Student: The target, a YD repeat-containing protein from Prevotella sp. ne3005, offers a site built mostly of strands, where greasy side chains lie among polar and charged ones. How does a 70-residue minibinder match that mixture?

Target: MEMKKVFMTWVLLAVVGSGMAQKKYHDMEVNEVKGPVKSVTMKNWGKPIVTYISPEGKMECEKMSDAVYDENGYLQSIVTQIGGKRTITHTTFIWENGRVKTQIATRKNKKVITNNVYDDRGILVRQIIETDGNEVTYDFYDIQLDDHGNWTSRKTKVAGIEIIYPRTIQYY

Starting binder: MSKYFQNKTKDLKSPEIKELAAKLDKIADKMKKLAGYANSPEGFDLNLLMVKLSALVKKLNKLVKEEKEQ

Predicted starting complex, target first:
């Protein structure tokens, strides 16, 4: 007679991390962060670019506008402008399994398609970029994670040139 | 101030190779200064430069092969 200790095993169904799955918006996934993230700062040309993430999971950044969400809070499109009118960019997002699979960005007549590849941990490890019939694939390596499992530094190499991506993350 | 492509081609004589190597190093300098991620406002330009760099490197490699075969 075998007795399954079912009452012991289903105690392990404790709702842990449910706060992340219960957010109204999913802009944390757009920013590749999880947990109680308040903001993400990326440094570019000596200036910080800060994206704030509300407790409801909605991002705000001064260079972003016109966000469109579906009925489940997944970002479908957004407008960015980093300078004058010629920098106005419209990006659409294709989601798969709760993560951004594809970004399609257009500026005037230029289109850039970015396809994202994630590992089993949900960490972005590869991007495939298409524009004007040309394609480049680059892998991320030397990925440094903080105590919440969010990357704070990573590298890629394109045609022999190494690029380093640092960012800082503030938490509630 | 990248010299990566110029150094790799310093022993070659073609003016086209020298000009392309210098152009590639300027593009590499821009990419390092635009090292924002795709979800940032600068991600569009970085991705364009990544593709452009890769295409021009293919062109450089073709020219290098042609000079070595002469």
């Amino acid at each position: 007679m075998e007795m399954k200790k079912v009452f012991m095993t289903w105690v392990l169904l404790a709702v842990v991390g449910s706060g992340m799955a219960q957010k109204k918006y999913h802009d944390m996934e757009v920013n590749e962060v999880k947990g109680p993230v308040k903001s993400v700062t990326m440094k570019n040309w000596g200036k910080p670019i800060v994206t704030y993430i509300s407790p409801e999971g909605k991002m705000e950044c001064e260079k972003m506008s016109d966000a469109v969400y579906d009925e489940n809070g997944y970002l479908q499109s957004i407008v960015t402008q980093i300078g004058g009118k010629r920098t106005i960019t419209h990006t659409t997002f294709i989601w798969e399994n709760g993560r951004v699979k594809t970004q399609i960005a257009t500026r005037k007549n230029k289109k850039v398609i970015t396809n994202n590849v994630y590992d089993d941990r949900g960490i972005l490890v590869r991007q495939i970029i298409e524009t004007d019939g040309n394609e480049v694939t680059y892998d991320f390596y030397d990925i440094q994670l903080d105590d919440h499992g969010n990357w704070t530094s990573r590298k890629t190499k394109v045609a022999g040139i190494e690029i380093i991506y640092p960012r800082t993350i503030q938490y509630y | 101030m990248s010299k990566y492509f110029q150094n790799k081609t310093k022993d070659l004589k073609s003016p086209e190779i020298k000009e392309l190597a210098a152009k590639l190093d300027k593009i590499a300098d821009k990419m390092k200064k635009l090292a924002g991620y795709a979800n940032s406002p600068e991600g569009f330009d970085l991705n364009l430069l990544m593709v452009k760099l890769s295409a021009l490197v293919k062109k450089l490699n073709k020219l290098v092969k042609e000079e070595k075969e002469q």

Tutor: We can compare each mutant with the baseline, the best design so far. All structures and outcomes here are computed, with no experimental confirmation.

Student: Does changing binder Lys33 to Arg, Leu34 to Ile and Met50 to Leu favour binding?

Tutor: It is predicted to disfavour it. In helix 2, positions 33 and 34 both lose their hold on target Trp45, while Leu50 in helix 3 keeps methionine's partners, target Tyr138 and Val158. Losing the tryptophan may matter, but no substitution is isolated.

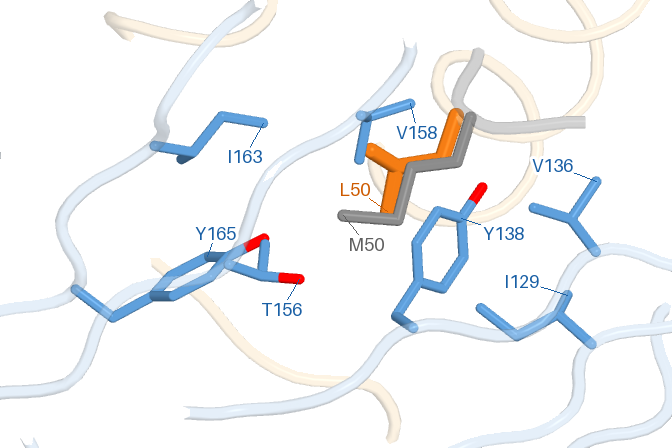
Met50 to Leu, old side chain gray and new orange, with target residues including Tyr138 and Val158 in blue. Only one of the repeated predictions is pictured each time, with dashes for its possible hydrogen bonds; the discussion ignores those that don't recur across predictions.

Student: Would a mutant with Tyr4 to Phe, Lys32 to Gln and Ala38 to Gly bind less well?

Tutor: Yes, less well in the model. Phe4 keeps target Gly160 and Ile161, and Gln32 gains hydrogen bonds to target Asn44 and Ile164. However, the binder shifts, and glycine may loosen helix 2. The starting design remains the baseline.

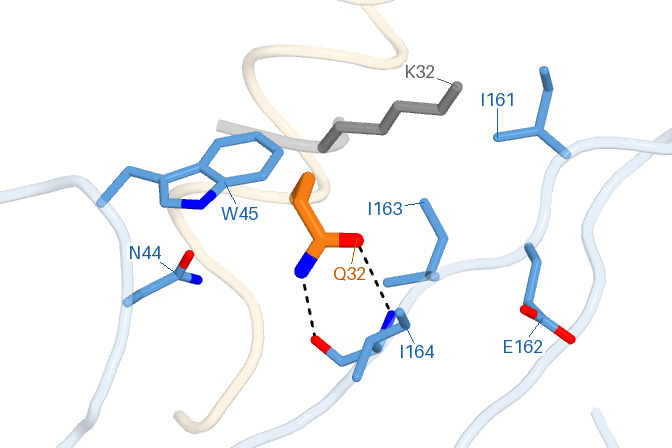
Lys32 to Gln, with target Asn44, Trp45 and Ile164.

Student: Does Glu42 to Phe do anything to binding?

Tutor: Yes, it strengthens predicted binding and joins the baseline. This loop glutamate rests against target Asn44, whereas the ring settles among target Ile49, Cys61, Lys63, Met64, Thr80 and Ile82. That largely nonpolar pocket probably rewards burying an aromatic group.

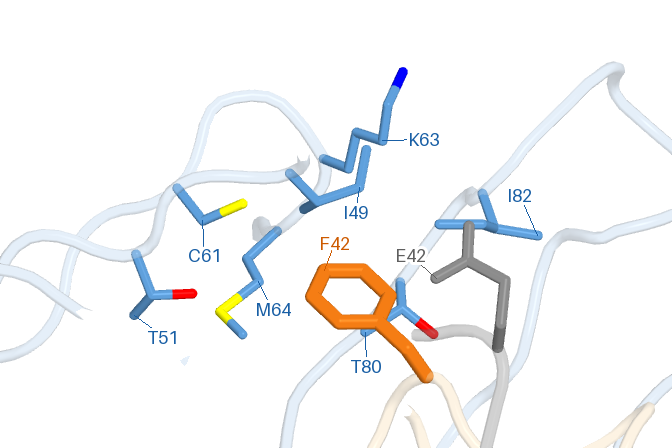
Glu42 to Phe, the old binder overlaid on the new pose, with target Ile49, Met64 and Ile82.

Student: Is Met31 to Gln bad news for binding?

Tutor: Yes, the prediction is unfavourable. From helix 2, methionine touches target Val158 and Ile163, while glutamine keeps only Ile163. A polar amide probably suits these greasy neighbours less well.

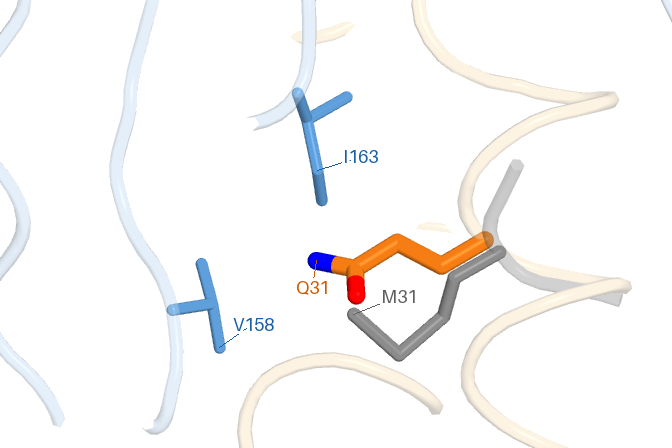
Met31 to Gln, with target Val158 and Ile163.

Student: Is binding better or worse after Leu34 to Phe, Phe44 to Ile and Leu53 to Lys?

Tutor: Worse, as modelled. Phe34 keeps target Trp45, but in helix 3, Ile44 loses target Thr106 and Lys110. Lys53 hydrogen-bonds to the backbone of target Val158 yet gives up Ala159 and Ile161. Either loss of packing could contribute.

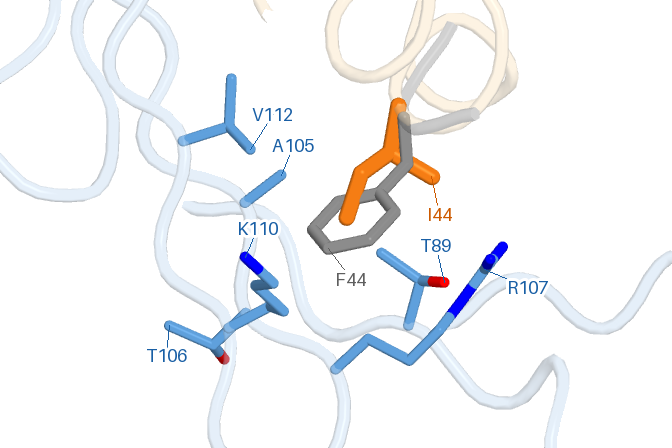
Phe44 to Ile, with target Thr89, Thr106 and Lys110.

Student: Assume Phe5 to Leu, Phe44 to Ile and Asp45 to Tyr. Is binding predicted to drop?

Tutor: Yes, it is predicted to drop. Leu5 in helix 1 only grazes target Ile161, and Ile44 reaches less of the strands than the ring does. Tyr45 trades a salt bridge with target Arg107 for hydrogen bonds to nearby target threonines. Their separate effects are unknown.

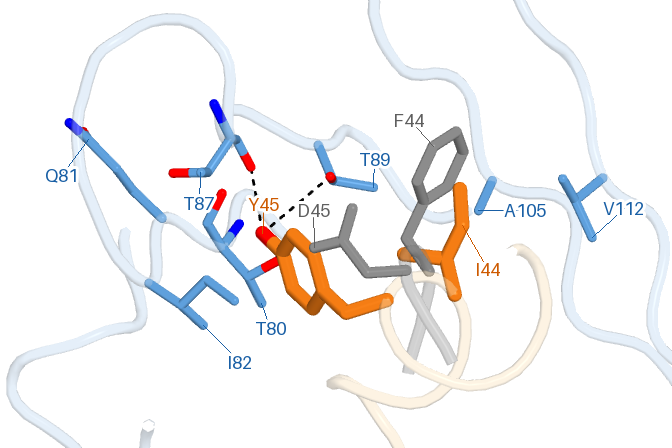
Phe44 to Ile and Asp45 to Tyr, with target Thr80, Thr87 and Thr89.

Student: Do Leu34 to Val, Ala35 to Lys and Phe44 to Leu favour or disfavour binding?

Tutor: Together they are expected to disfavour it. Val34 still meets target Trp45, but Lys35 lacks alanine's close fit against target Tyr165, and Leu44 loses target Ala105, Thr106 and Lys110. The baseline still carries only Glu42 to Phe.

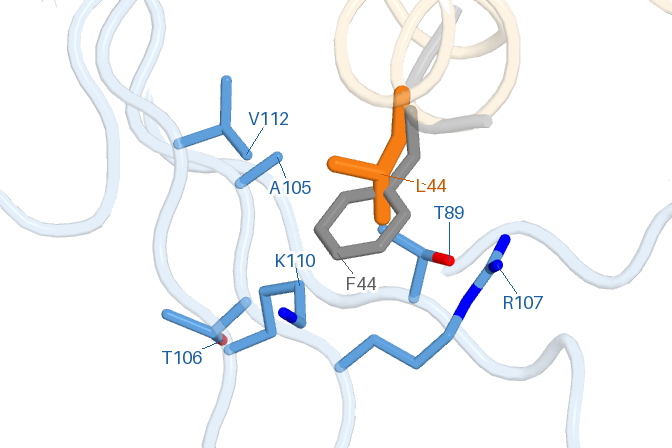
Phe44 to Leu, with target Ala105, Thr106 and Lys110.

Student: Would the Leu53 to Phe mutant bind less well than the baseline?

Tutor: No, it is predicted to bind better, and it is kept. The ring retains target Val158 and Ile161, perhaps covering them more fully, though it leaves Ala159. Binder Asn39 also gains hydrogen bonds to target Asn31 and Arg167, so the benefit may not be wholly local.

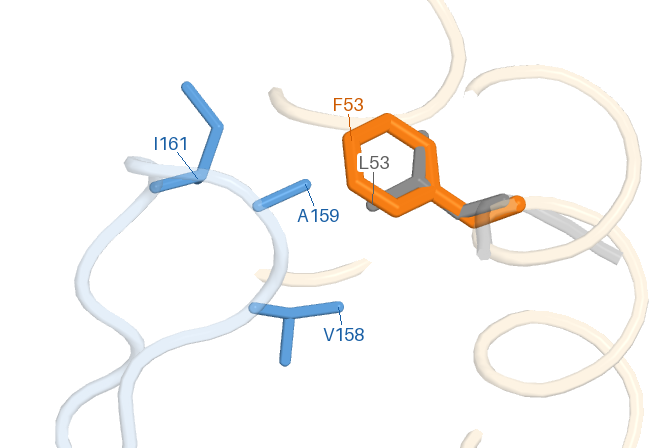
Leu53 to Phe, with target Val158, Ala159 and Ile161.

Student: Do Ser2 to Thr, Lys33 to Arg and Gly36 to Lys affect binding at all?

Tutor: Yes, they strengthen computed binding, and all enter the baseline. Positions 2 and 33 only skim the target, before and after. In helix 2, Lys36 replaces glycine's backbone hydrogen bond to target Lys43 with packing against target Asn44 and Pro166. That is a plausible contribution, though untested alone.

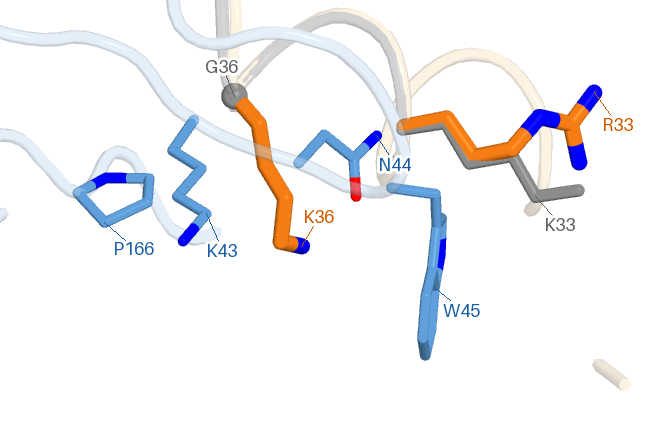
Gly36 to Lys and Lys33 to Arg, with target Lys43, Asn44 and Pro166.

Student: Is Leu48 to Val bad news?

Tutor: Neither good nor bad, by the prediction, so leucine stays. The shorter side chain in helix 3 leaves target Val112 and Thr131 for Lys110, and the new contact may offset the loss.

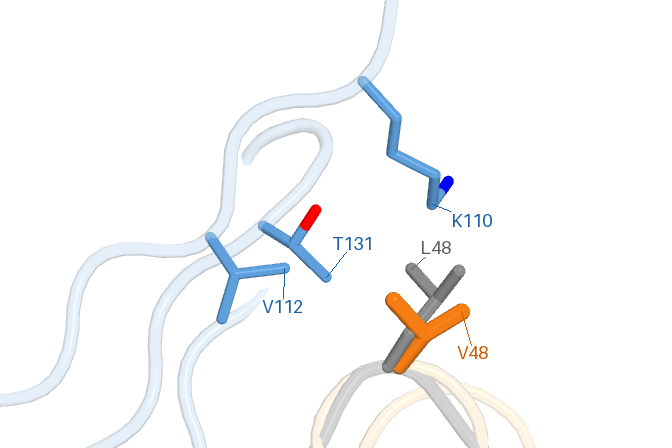
Leu48 to Val, with target Lys110, Val112 and Thr131.

Student: Would binding be better or worse after Phe42 to Ile?

Tutor: Far worse, in the model. Isoleucine keeps target Met64, Thr80 and Ile82 but no longer reaches target Met42, Cys61 or Lys63. Being greasy seems insufficient here, and the pocket probably needs the ring's length and breadth.

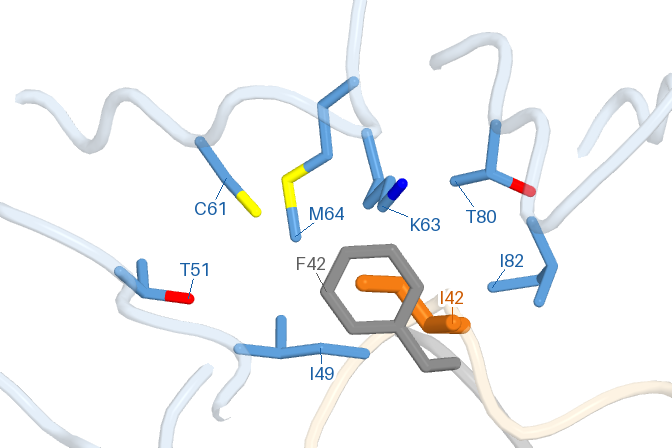
Phe42 to Ile, with target Cys61, Lys63 and Met64.

Student: Suppose we change Leu46 to His. Is binding predicted to drop?

Tutor: No, it is predicted to stay level, and the baseline stands. Both helix 3 residues lie against target Tyr165. Histidine adds a hydrogen bond to it, which may only repay the cost of taking a polar group out of water.

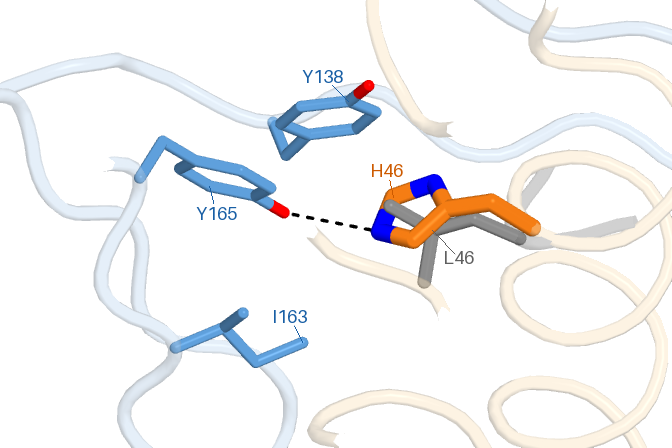
Leu46 to His, with target Tyr138, Ile163 and Tyr165.

Student: Do Pro41 to Phe, Phe42 to Ser and Val51 to Ala favour binding?

Tutor: They disfavour predicted binding. Phe41 reaches part of the pocket, including target Cys61 and Thr80, but Ser42 retains only target Ile82. In helix 3, Ala51 loses valine's packing against target Ile129, Thr131, Asn134 and Val136. The added ring apparently cannot make up for the shortened side chains.

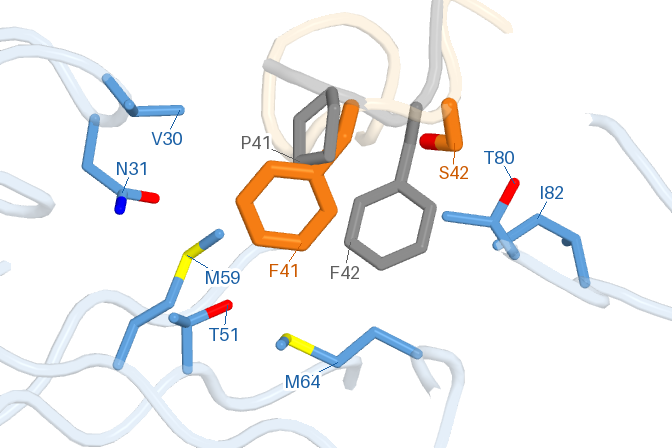
Pro41 to Phe and Phe42 to Ser, with target Met64, Thr80 and Ile82.

Student: Would a mutant with Tyr4 to Trp, Leu48 to Ala and Phe53 to Tyr bind less well?

Tutor: Yes, far less well, as computed. Trp4 loses target Gly160 and Ile161, and neighbouring binder Phe5 also lets go of that isoleucine. Ala48 merely brushes target Val112 and Thr131. Tyr53 keeps the ring's contacts, though a cost from its hydroxyl cannot be excluded.

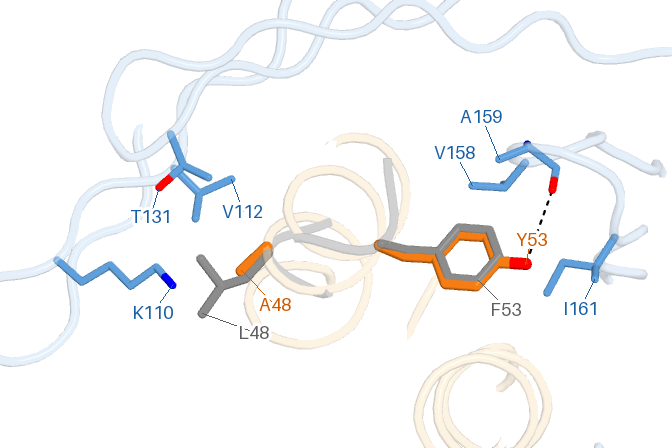
Phe53 to Tyr and Leu48 to Ala, with target Val112, Thr131, Val158 and Ile161.

Student: Do Lys32 to Asn, Val51 to Ile and Phe53 to Asp change binding?

Tutor: Yes, they greatly weaken predicted binding. Asp53 loses target Ile161 and puts a charge beside target Val158, probably a poor match. Ile51 exchanges target Asn134 and Val136 for Glu130, and Asn32 gains a backbone hydrogen bond to target Asn44, so aspartate may not be the only cause.

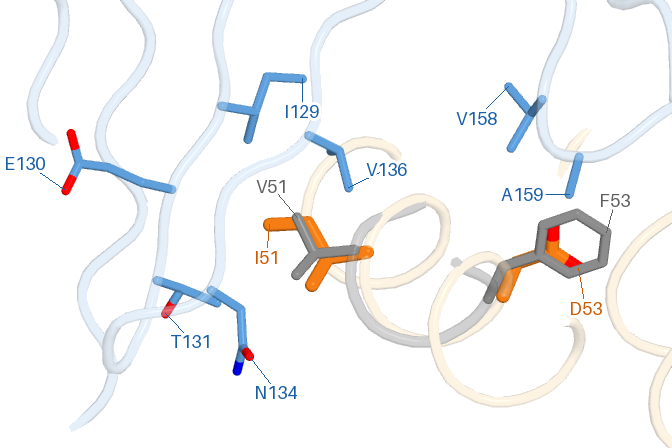
Val51 to Ile and Phe53 to Asp, with target Ile129, Glu130 and Val158.

Student: Is Val57 to Phe bad news for binding?

Tutor: Yes, it is predicted to be. Either helix 3 side chain touches just target Ala159, so the ring finds no new partner, while binder Ser54 loses its hydrogen bond to target Tyr138. The extra bulk may disturb how the helix sits.

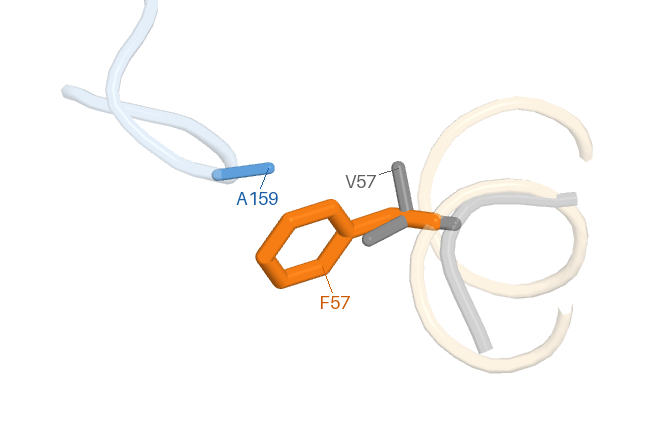
Val57 to Phe, with target Ala159.

Student: Which design comes out best overall?

Tutor: The one carrying Ser2 to Thr, Lys33 to Arg, Gly36 to Lys, Glu42 to Phe and Leu53 to Phe. It is predicted to bind far better than the start, with a confidently modelled interface.

Its sequence: MTKYFQNKTKDLKSPEIKELAAKLDKIADKMKRLAKYANSPFGFDLNLLMVKFSALVKKLNKLVKEEKEQ

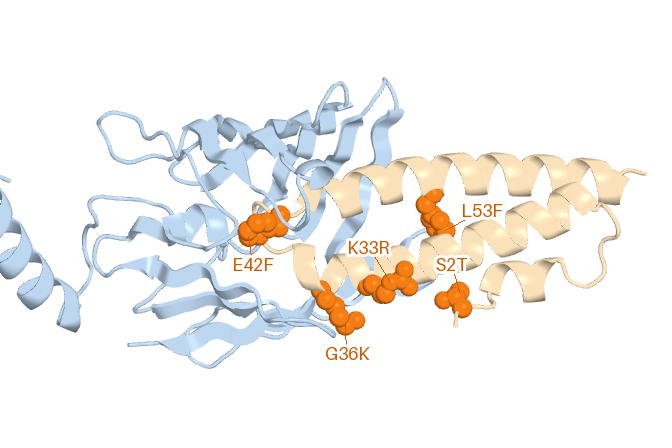
The final complex, target pale blue and binder pale orange, with side chains that differ from the start as orange spheres.

Student: What does this target want from a binder?

Tutor: The predictions favour phenylalanine at binder position 42, in the pocket around target Met64 and Ile82, and at 53, against target Val158 and Ile161. Single substitutions support both, along with keeping binder Met31 and the compact Val57.

Combined mutants suggest, less firmly, keeping binder Tyr4, Phe5, Phe44 and Val51 for packing, Lys36 against target Pro166, and Asp45 opposite target Arg107. Binder position 46 tolerates histidine, and 48 tolerates valine.

The predictions argue against shrinking the rings at 42 and 44, placing polar or charged groups against the greasy patch facing 31 and 53, and adding bulk at 57.